Mutations in a minibinder against a retrotransposon Copia-like N-terminal domain

The target is a Retrotransposon Copia-like N-terminal domain-containing protein from the PACMAD clade, possibly a single domain of it.

Target sequence: MTAESHMKNIKPFNGIDFPLWKEKVQDILKSLELDYVLHKDKPLPPSSDIEEYDEKMHKYQFKLEKWEQDNKFAKRIIKRSISEGIREEFDDTRTRLLVNSSF

Starting binder sequence: MSEEELSKDQRELRILDQLMDDLMKISKVLKDPNASIEEIDRAIALARKAIREMEEMGDELIAAYLRMMLRDLEEKRRRKQ

Predicted structure:
């Protein structure tokens, strides 16, 4: 399942579904295996004096590159969800306030 | 790579994750016609903090949206006094 398909399933941020909004964003991060960047620290290089340094450095470089890409992607997903959610919140809130105040 | 650079990427992601929680609180206050002055003031503080954080990260679009939310909170506070 692609990231674009997952983004289509995020309901816009609004007051009625607000608790579900963050849960859906977190579920998308989990399904894309991105949620770990919220909890795990950035990988650190092995000590230069450790046994099997070259092999461990290669593994570190791979983990670091993946972490950096996943971090960027998670930030983009979250930022897009926030900006779309706030925009929709204003449209919905303004409409409801106008209806209520006209009474 | 410096320690400051390593923690910057982690810090920004954690700030965005916390902002999602804070937006839930701010929206709840905005939609509650019975929100107390204390609840409104807490939401204002959250919005101001988030604005500073988004400006520091250079995300001017989100900062602009947050300023609009802040103006609505301040209007709600004035009506409550």
């Amino acid at each position: 399942m692609t990231a674009e398909s997952h983004m289509k399933n995020i309901k816009p941020f609004n007051g009625i579904d607000f608790p579900l909004w963050k849960e859906k964003v977190q579920d998308i991060l989990k399904s894309l295996e991105l949620d770990y960047v919220l909890h795990k620290d950035k990988p650190l290089p092995p000590s230069s004096d450790i046994e099997e340094y070259d092999e461990k450095m290669h593994k570190y470089q791979f983990k670091l590159e993946k972490w950096e890409q996943d971090n960027k992607f998670a930030k983009r997903i979250i930022k897009r969800s926030i900006s779309e959610g706030i925009r929709e919140e204003f449209d919905d809130t303004r409409t409801r306030l106008l209806v209520n105040s006209s009474f | 790579m410096s320690e400051e650079e390593l923690s910057k990427d982690q810090r920004e992601l954690r700030i965005l994750d916390q902002l999602m929680d804070d937006l839930m609180k701010i929206s709840k206050v905005l939609k509650d016609p019975n929100a107390s002055i204390e609840e409104i003031d807490r939401a204002i503080a959250l919005a101001r903090k988030a604005i500073r954080e988004m400006e520091e990260m250079g995300d001017e679009l989100i900062a602009a949206y947050l300023r609009m939310m802040l103006r609505d909170l301040e209007e709600k506070r004035r009506r409550k006094q």

All structures here are predicted, and the binding outcomes are computed from their interfaces rather than measured.

In round 1, with p.Asp17Glu+p.Asp21Glu, the binder likely ranks below the starting design. Both aspartates, on the binder's first helix, form salt bridges with target Lys22. Glu17 loses that bridge and a backbone hydrogen bond, while Glu21 keeps its bridge but no longer lies against the lysine. Since charge is conserved, the longer side chains may simply fit less well. The starting design is kept.

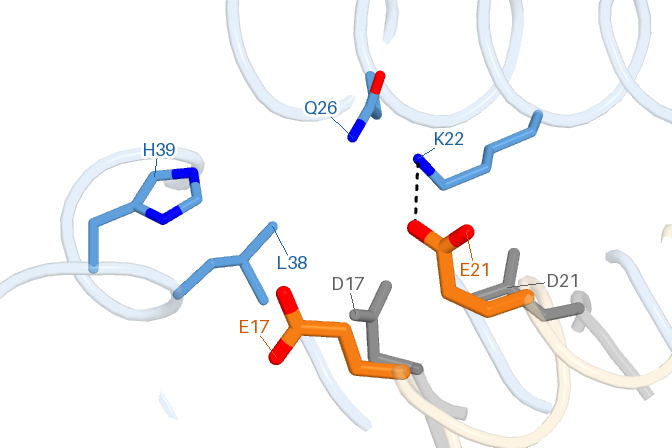
p.Asp17Glu+p.Asp21Glu near target Lys22, Gln26, Leu38 and His39, with old side chains gray, new ones orange and target residues blue. Each close-up shows one of several predicted models, with close polar atoms joined by dashes; the discussion ignores those that don't recur across predictions.

In round 2, judged against the starting design, the p.Tyr65Gln+p.Met68Glu variant's predicted hold on the target is firmer. On the binder's third helix, Tyr65 lies against target Ser83, Ile86 and Arg87, hydrogen-bonding to the arginine. Gln65 gives up Arg87 but hydrogen-bonds to the side chain and backbone of Ser83, a plausible fit for an amide. Binder Glu68 only grazes target Phe90, against which the methionine rested. Neither mutation is tested alone, and both are carried forward.

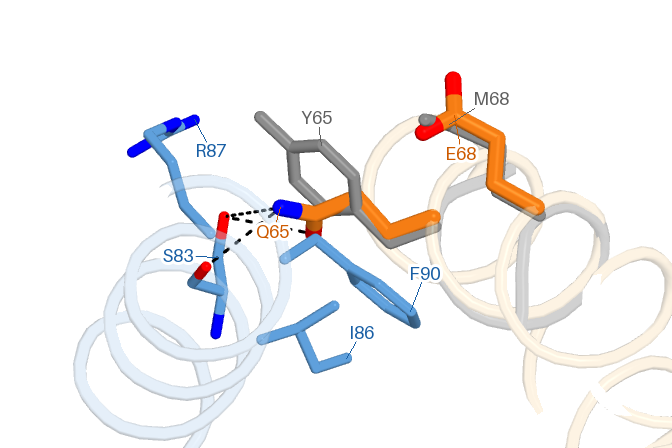
p.Tyr65Gln+p.Met68Glu with target Ser83, Ile86, Arg87 and Phe90.

In round 3, p.Asp9Asn+p.Leu30Lys gives predicted affinity parity with the best design so far. Binder Asn9 trades a salt bridge to target Lys75 for hydrogen bonds to that lysine and target Glu68. Binder Lys30 reaches target Phe90, where the leucine had no stable contact. The charge at position 9 seems replaceable, but the pair is not adopted.

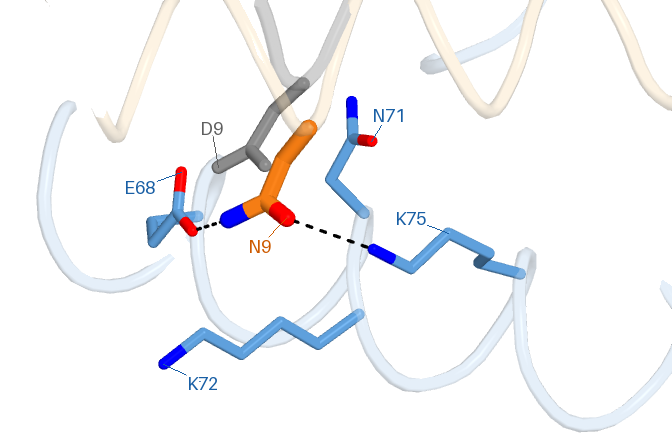
p.Asp9Asn with target Glu68, Asn71, Lys72 and Lys75.

In round 4, with p.Ser27Gln+p.Leu66Met, the binder likely ranks alongside the best design so far. Binder Gln27 loses the serine's contact with target Phe18 and its hydrogen bond to target Glu89, and binder Met66 only brushes target Ile86, which the leucine met more fully. These contacts appear to contribute little. Neither mutation is retained.

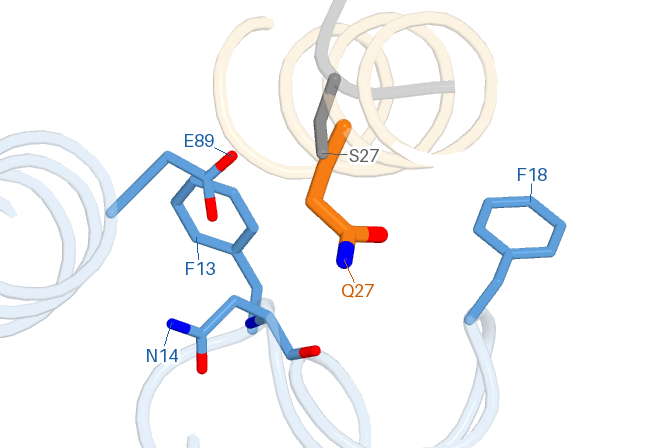
p.Ser27Gln with target Phe13, Asn14, Phe18 and Glu89.

In round 5, judged against the best design so far, the p.Leu13Asn+p.Met20Tyr variant's modelled grip is looser. Both positions lie on the nonpolar face of the binder's first helix. Leu13 nestles among target Val37, Leu38, Ala74 and Lys75; asparagine keeps only Leu38 and adds a hydrogen bond to target Asn71. Binder Tyr20 preserves most of the methionine's contacts, losing target Val25 and hydrogen-bonding to target Ser81. The new polar bonds probably fail to repay the lost hydrophobic packing, and the pair is dropped.

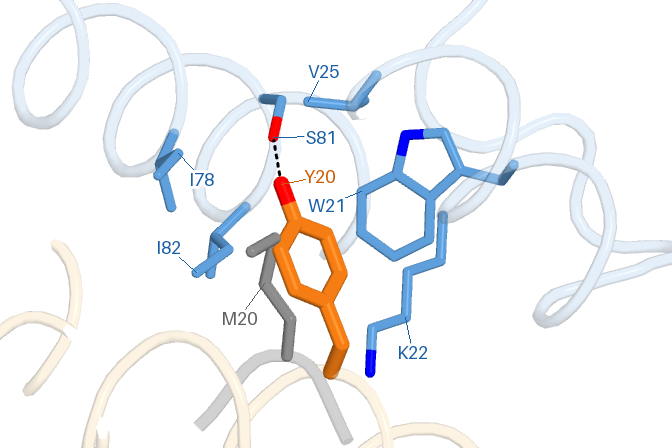
p.Met20Tyr with target Trp21, Lys22, Val25, Ile78, Ser81 and Ile82.

In round 6, p.Leu19Ile+p.Asp72Leu leaves predicted affinity about unchanged. Binder Ile19 largely withdraws from target Ile82, while Leu72, on the third helix, settles against target Phe90, Arg94 and Leu97, where the aspartate only skimmed Phe90. Packing lost at one site may offset packing gained at the other. The best design so far stands.

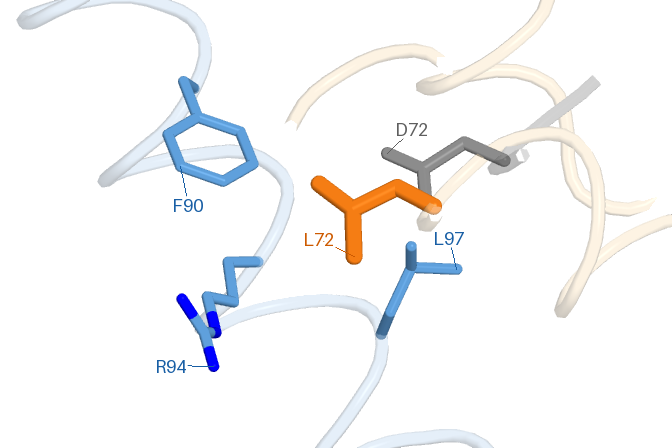
p.Asp72Leu with target Phe90, Arg94 and Leu97.

In round 7, with p.Met1Ile+p.Glu3Gln, the binder likely ranks level with the best design so far. In its N-terminal loop, Met1 touches target Glu68 and Glu3 grazes target Lys42. Neither replacement keeps a stable contact, which suggests that this tip matters little. Both are set aside.

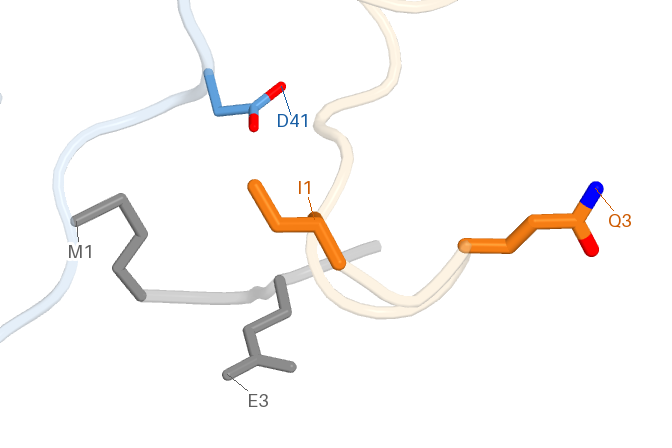
p.Met1Ile+p.Glu3Gln with target Asp41, the old binder laid onto the new pose.

In round 8, judged against the best design so far, the p.Glu3Ala+p.Leu6Val variant's predicted hold is neither firmer nor looser. Binder Ala3 is as marginal to target Lys42 as the glutamate was. Binder Val6 keeps the leucine's contacts with target Lys42 and Glu68 and adds Trp67. The loop seems to tolerate smaller side chains, but these are not carried forward.

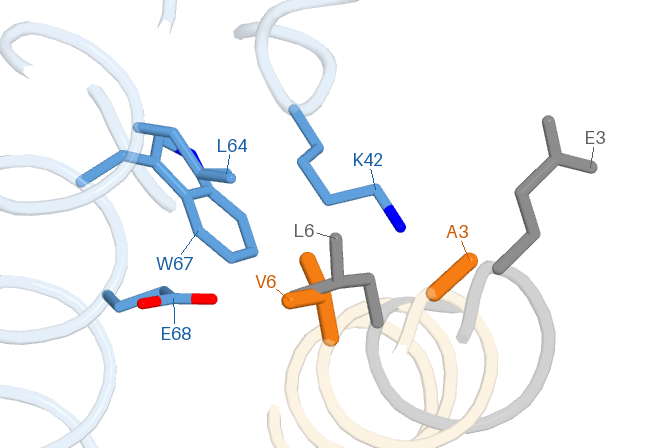
p.Glu3Ala+p.Leu6Val with target Lys42, Leu64, Trp67 and Glu68.

In round 9, p.Asp17Ser+p.Gln65Phe brings a predicted affinity loss. Binder Ser17 gives up the aspartate's bonds to target Lys22. Binder Phe65 cannot form the glutamine's side-chain hydrogen bonds, and leaves target Ser83 to lie among target Phe13, Phe18, Ile86 and Phe90. Binder Leu16 and Met20 also lose target Ile82, so the new aromatic contacts may come at the expense of the central fit. The variant is discarded.

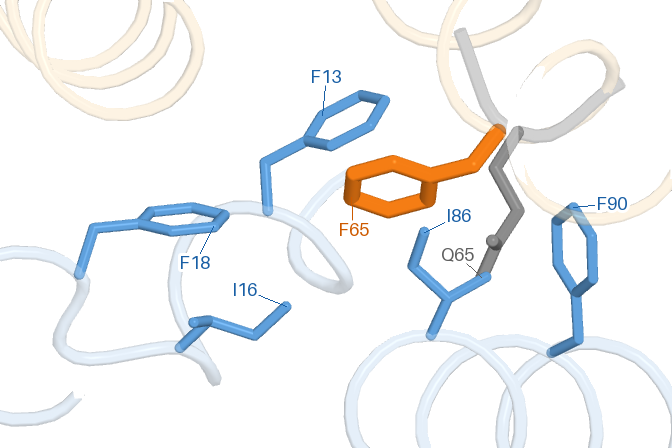
p.Gln65Phe with target Phe13, Ile16, Phe18, Ile86 and Phe90, the old binder laid onto the new pose.

In round 10, with p.Glu12Leu+p.Ser27Asp, the binder likely ranks below the best design so far. Binder Leu12 loses the glutamate's salt bridge to target Lys75 and scarcely reaches it. Binder Asp27 still meets target Phe18, but places a negative charge beside target Glu89, where serine offered a hydrogen bond. Repulsion is a plausible cause, although the two effects are not separated. Neither mutation is kept.

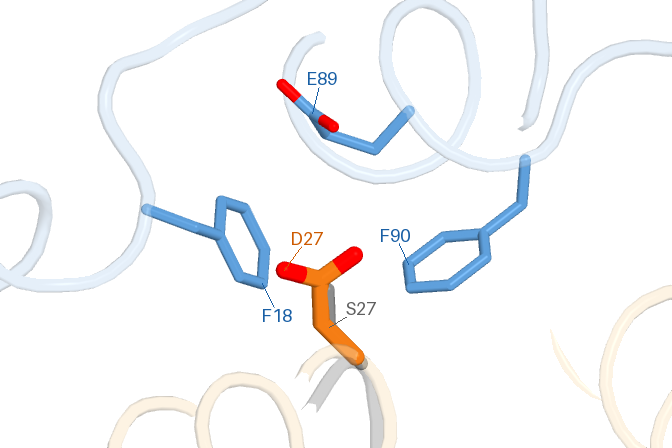
p.Ser27Asp with target Phe18, Glu89 and Phe90.

In round 11, judged against the best design so far, the p.Asp21Met+p.Ser27Asp variant's computed hold is weaker. Binder Met21 lies along target Lys22 but cannot form the aspartate's salt bridge, and binder Asp27 again sits near target Glu89. Its recurrence strengthens the case for repulsion, though the lost bridge may also count. This pair is dropped too.

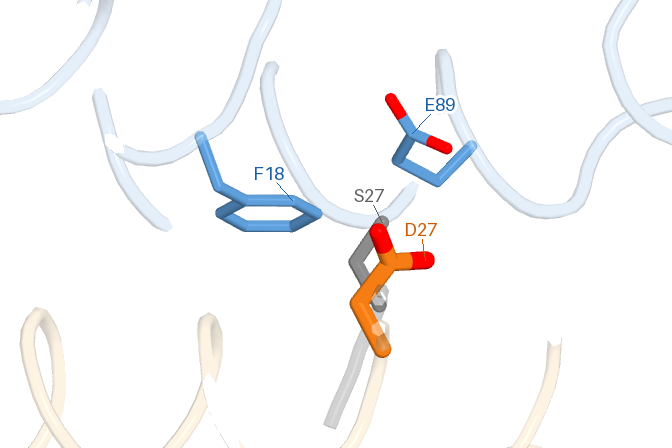
p.Ser27Asp with target Phe18 and Glu89.

In round 12, p.Ile62Phe+p.Asp72Ser lowers predicted affinity. On the binder's third helix, Phe62 meets target Lys79 and Ile82 as the isoleucine did, and Ser72 loses only a glancing contact with target Phe90. These contacts alone do not explain the result. The larger ring may displace its neighbors, since binder Leu16 loses target Ile82, Met69 loses target Ile86, and Gln65 loses its bond to the backbone of target Ser83. The best design so far remains.

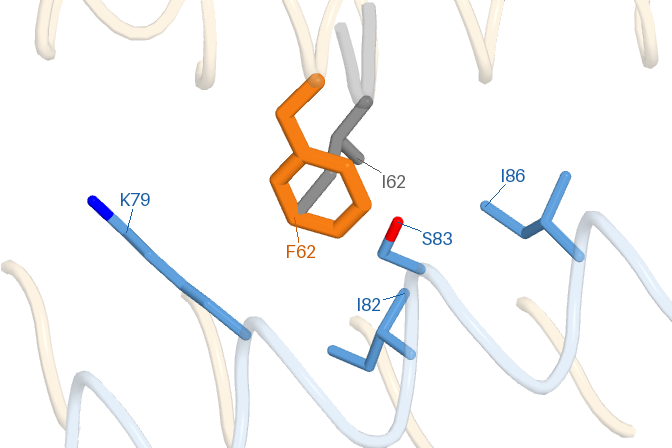
p.Ile62Phe with target Lys79, Ile82, Ser83 and Ile86.

In round 13, with p.Leu6Met+p.Glu12Ile, the binder likely ranks above the best design so far. Binder Met6 leaves target Lys42 and Glu68 and only brushes Asp41, but neighboring binder Ser7 now hydrogen-bonds to target Asp41 and rests against Lys42. Binder Ile12 exchanges the salt bridge to target Lys75 for nonpolar contact, which lysine's long hydrocarbon stem allows and which leucine scarcely made in round 10. The reseated loop, the new packing or both may be responsible. Both mutations are carried forward.

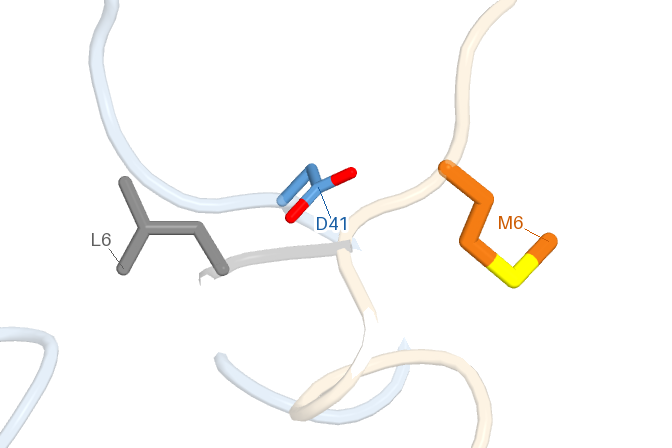
p.Leu6Met with target Asp41, the old binder laid onto the new pose.

In round 14, judged against the best design so far, the p.Asp21Trp+p.Arg79Tyr variant's predicted hold is looser. Binder Trp21 leans on target Lys22 without a salt bridge, and binder Asp17 loses its backbone hydrogen bond to that lysine. Binder position 79 has no stable target contact before or after, so position 21 is the likelier cause. The variant is not kept.

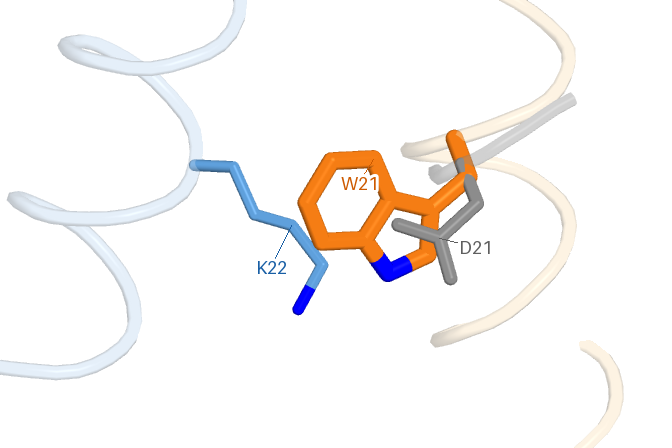
p.Asp21Trp with target Lys22.

In round 15, p.Asp17Val+p.Ser27Gly yields predicted affinity parity. Binder Val17 loses the bonds to target Lys22, and Gly27 loses the hydrogen bond to target Glu89 and most of the contact with Phe18 and Phe90. A restored salt bridge from binder Asp9 to target Lys75 may compensate. Neither Asp17 nor Ser27 therefore seems essential, which cautions against blaming position 17 alone in rounds 1 and 9. The mutations are not adopted.

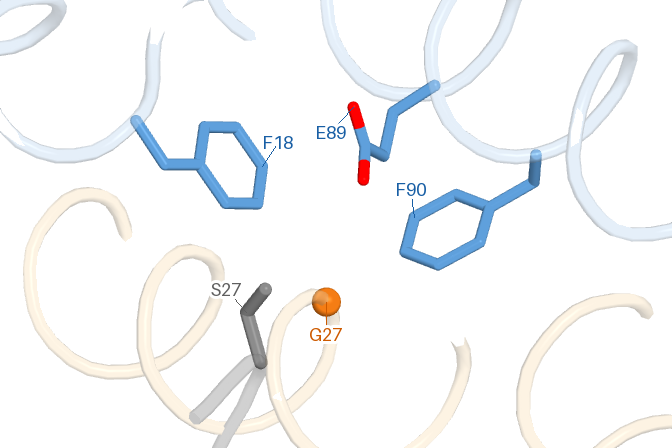
p.Asp17Val+p.Ser27Gly's position 27 mutation, p.Ser27Gly, with target Phe18, Glu89 and Phe90.

In round 16, with p.Leu16Ala+p.Asp59Glu, the binder likely ranks far below the best design so far. Before mutation, binder Leu16 covers target Lys79 and Ile82, and Asp59, in a binder loop, forms a salt bridge with Lys79. The variant cannot be placed reliably on the target, so its contacts are unknown. Alanine may leave a hydrophobic gap and glutamate may misplace the charge, but their effects cannot be separated. Both are rejected.

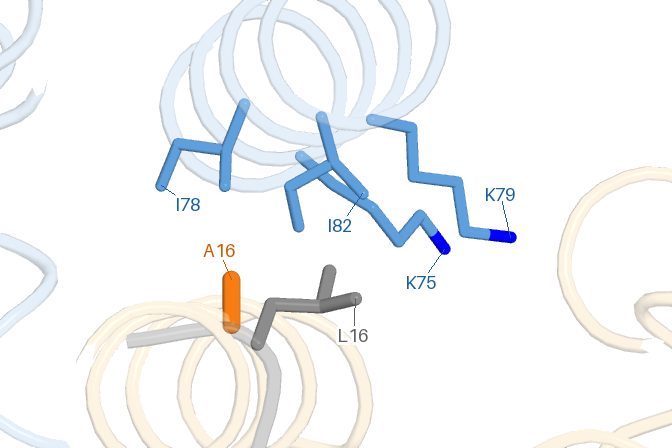
p.Leu16Ala with target Lys75, Ile78, Lys79 and Ile82, the variant laid onto the earlier design's pose.

The best design overall, from round 13, carries p.Leu6Met+p.Glu12Ile+p.Tyr65Gln+p.Met68Glu. It is predicted to bind better than the starting design, with a confidently modelled interface.

Final binder sequence: MSEEEMSKDQRILRILDQLMDDLMKISKVLKDPNASIEEIDRAIALARKAIREMEEMGDELIAAQLREMLRDLEEKRRRKQ

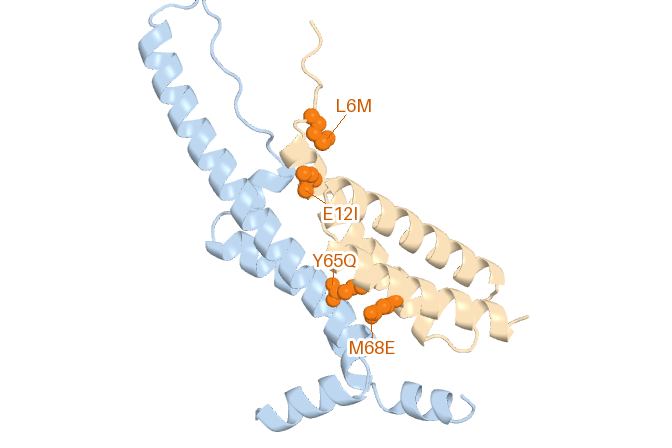
The final complex, with the target pale blue, the binder pale orange and side chains that differ from the start as orange spheres.

The predictions favor an aliphatic binder face: Leu13 against target Val37, Leu38 and Ala74; Met20 against target Trp21, Val25, Ile78 and Ile82; and Leu16 and Ile62 against target Lys79 and Ile82. Binder Leu23, Met24 and Met69, never mutated, extend this face over target Phe18, Ile86 and Phe90. Around it, they favor short acidic side chains at binder positions 21 and 59, facing target Lys22 and Lys79, glutamine at 65 for target Ser83, and isoleucine at 12 along target Lys75, with binder Ser7 bonding to target Asp41. Binder position 27 tolerates varied neutral residues, and the N-terminal tip is permissive.

The predictions disfavor a negative charge beside target Glu89, replacement of binder Asp21, a polar residue at binder position 13, a small one at 16, and aromatic rings at 20, 62 or 65. Because every round paired its mutations, each single-position preference remains an inference.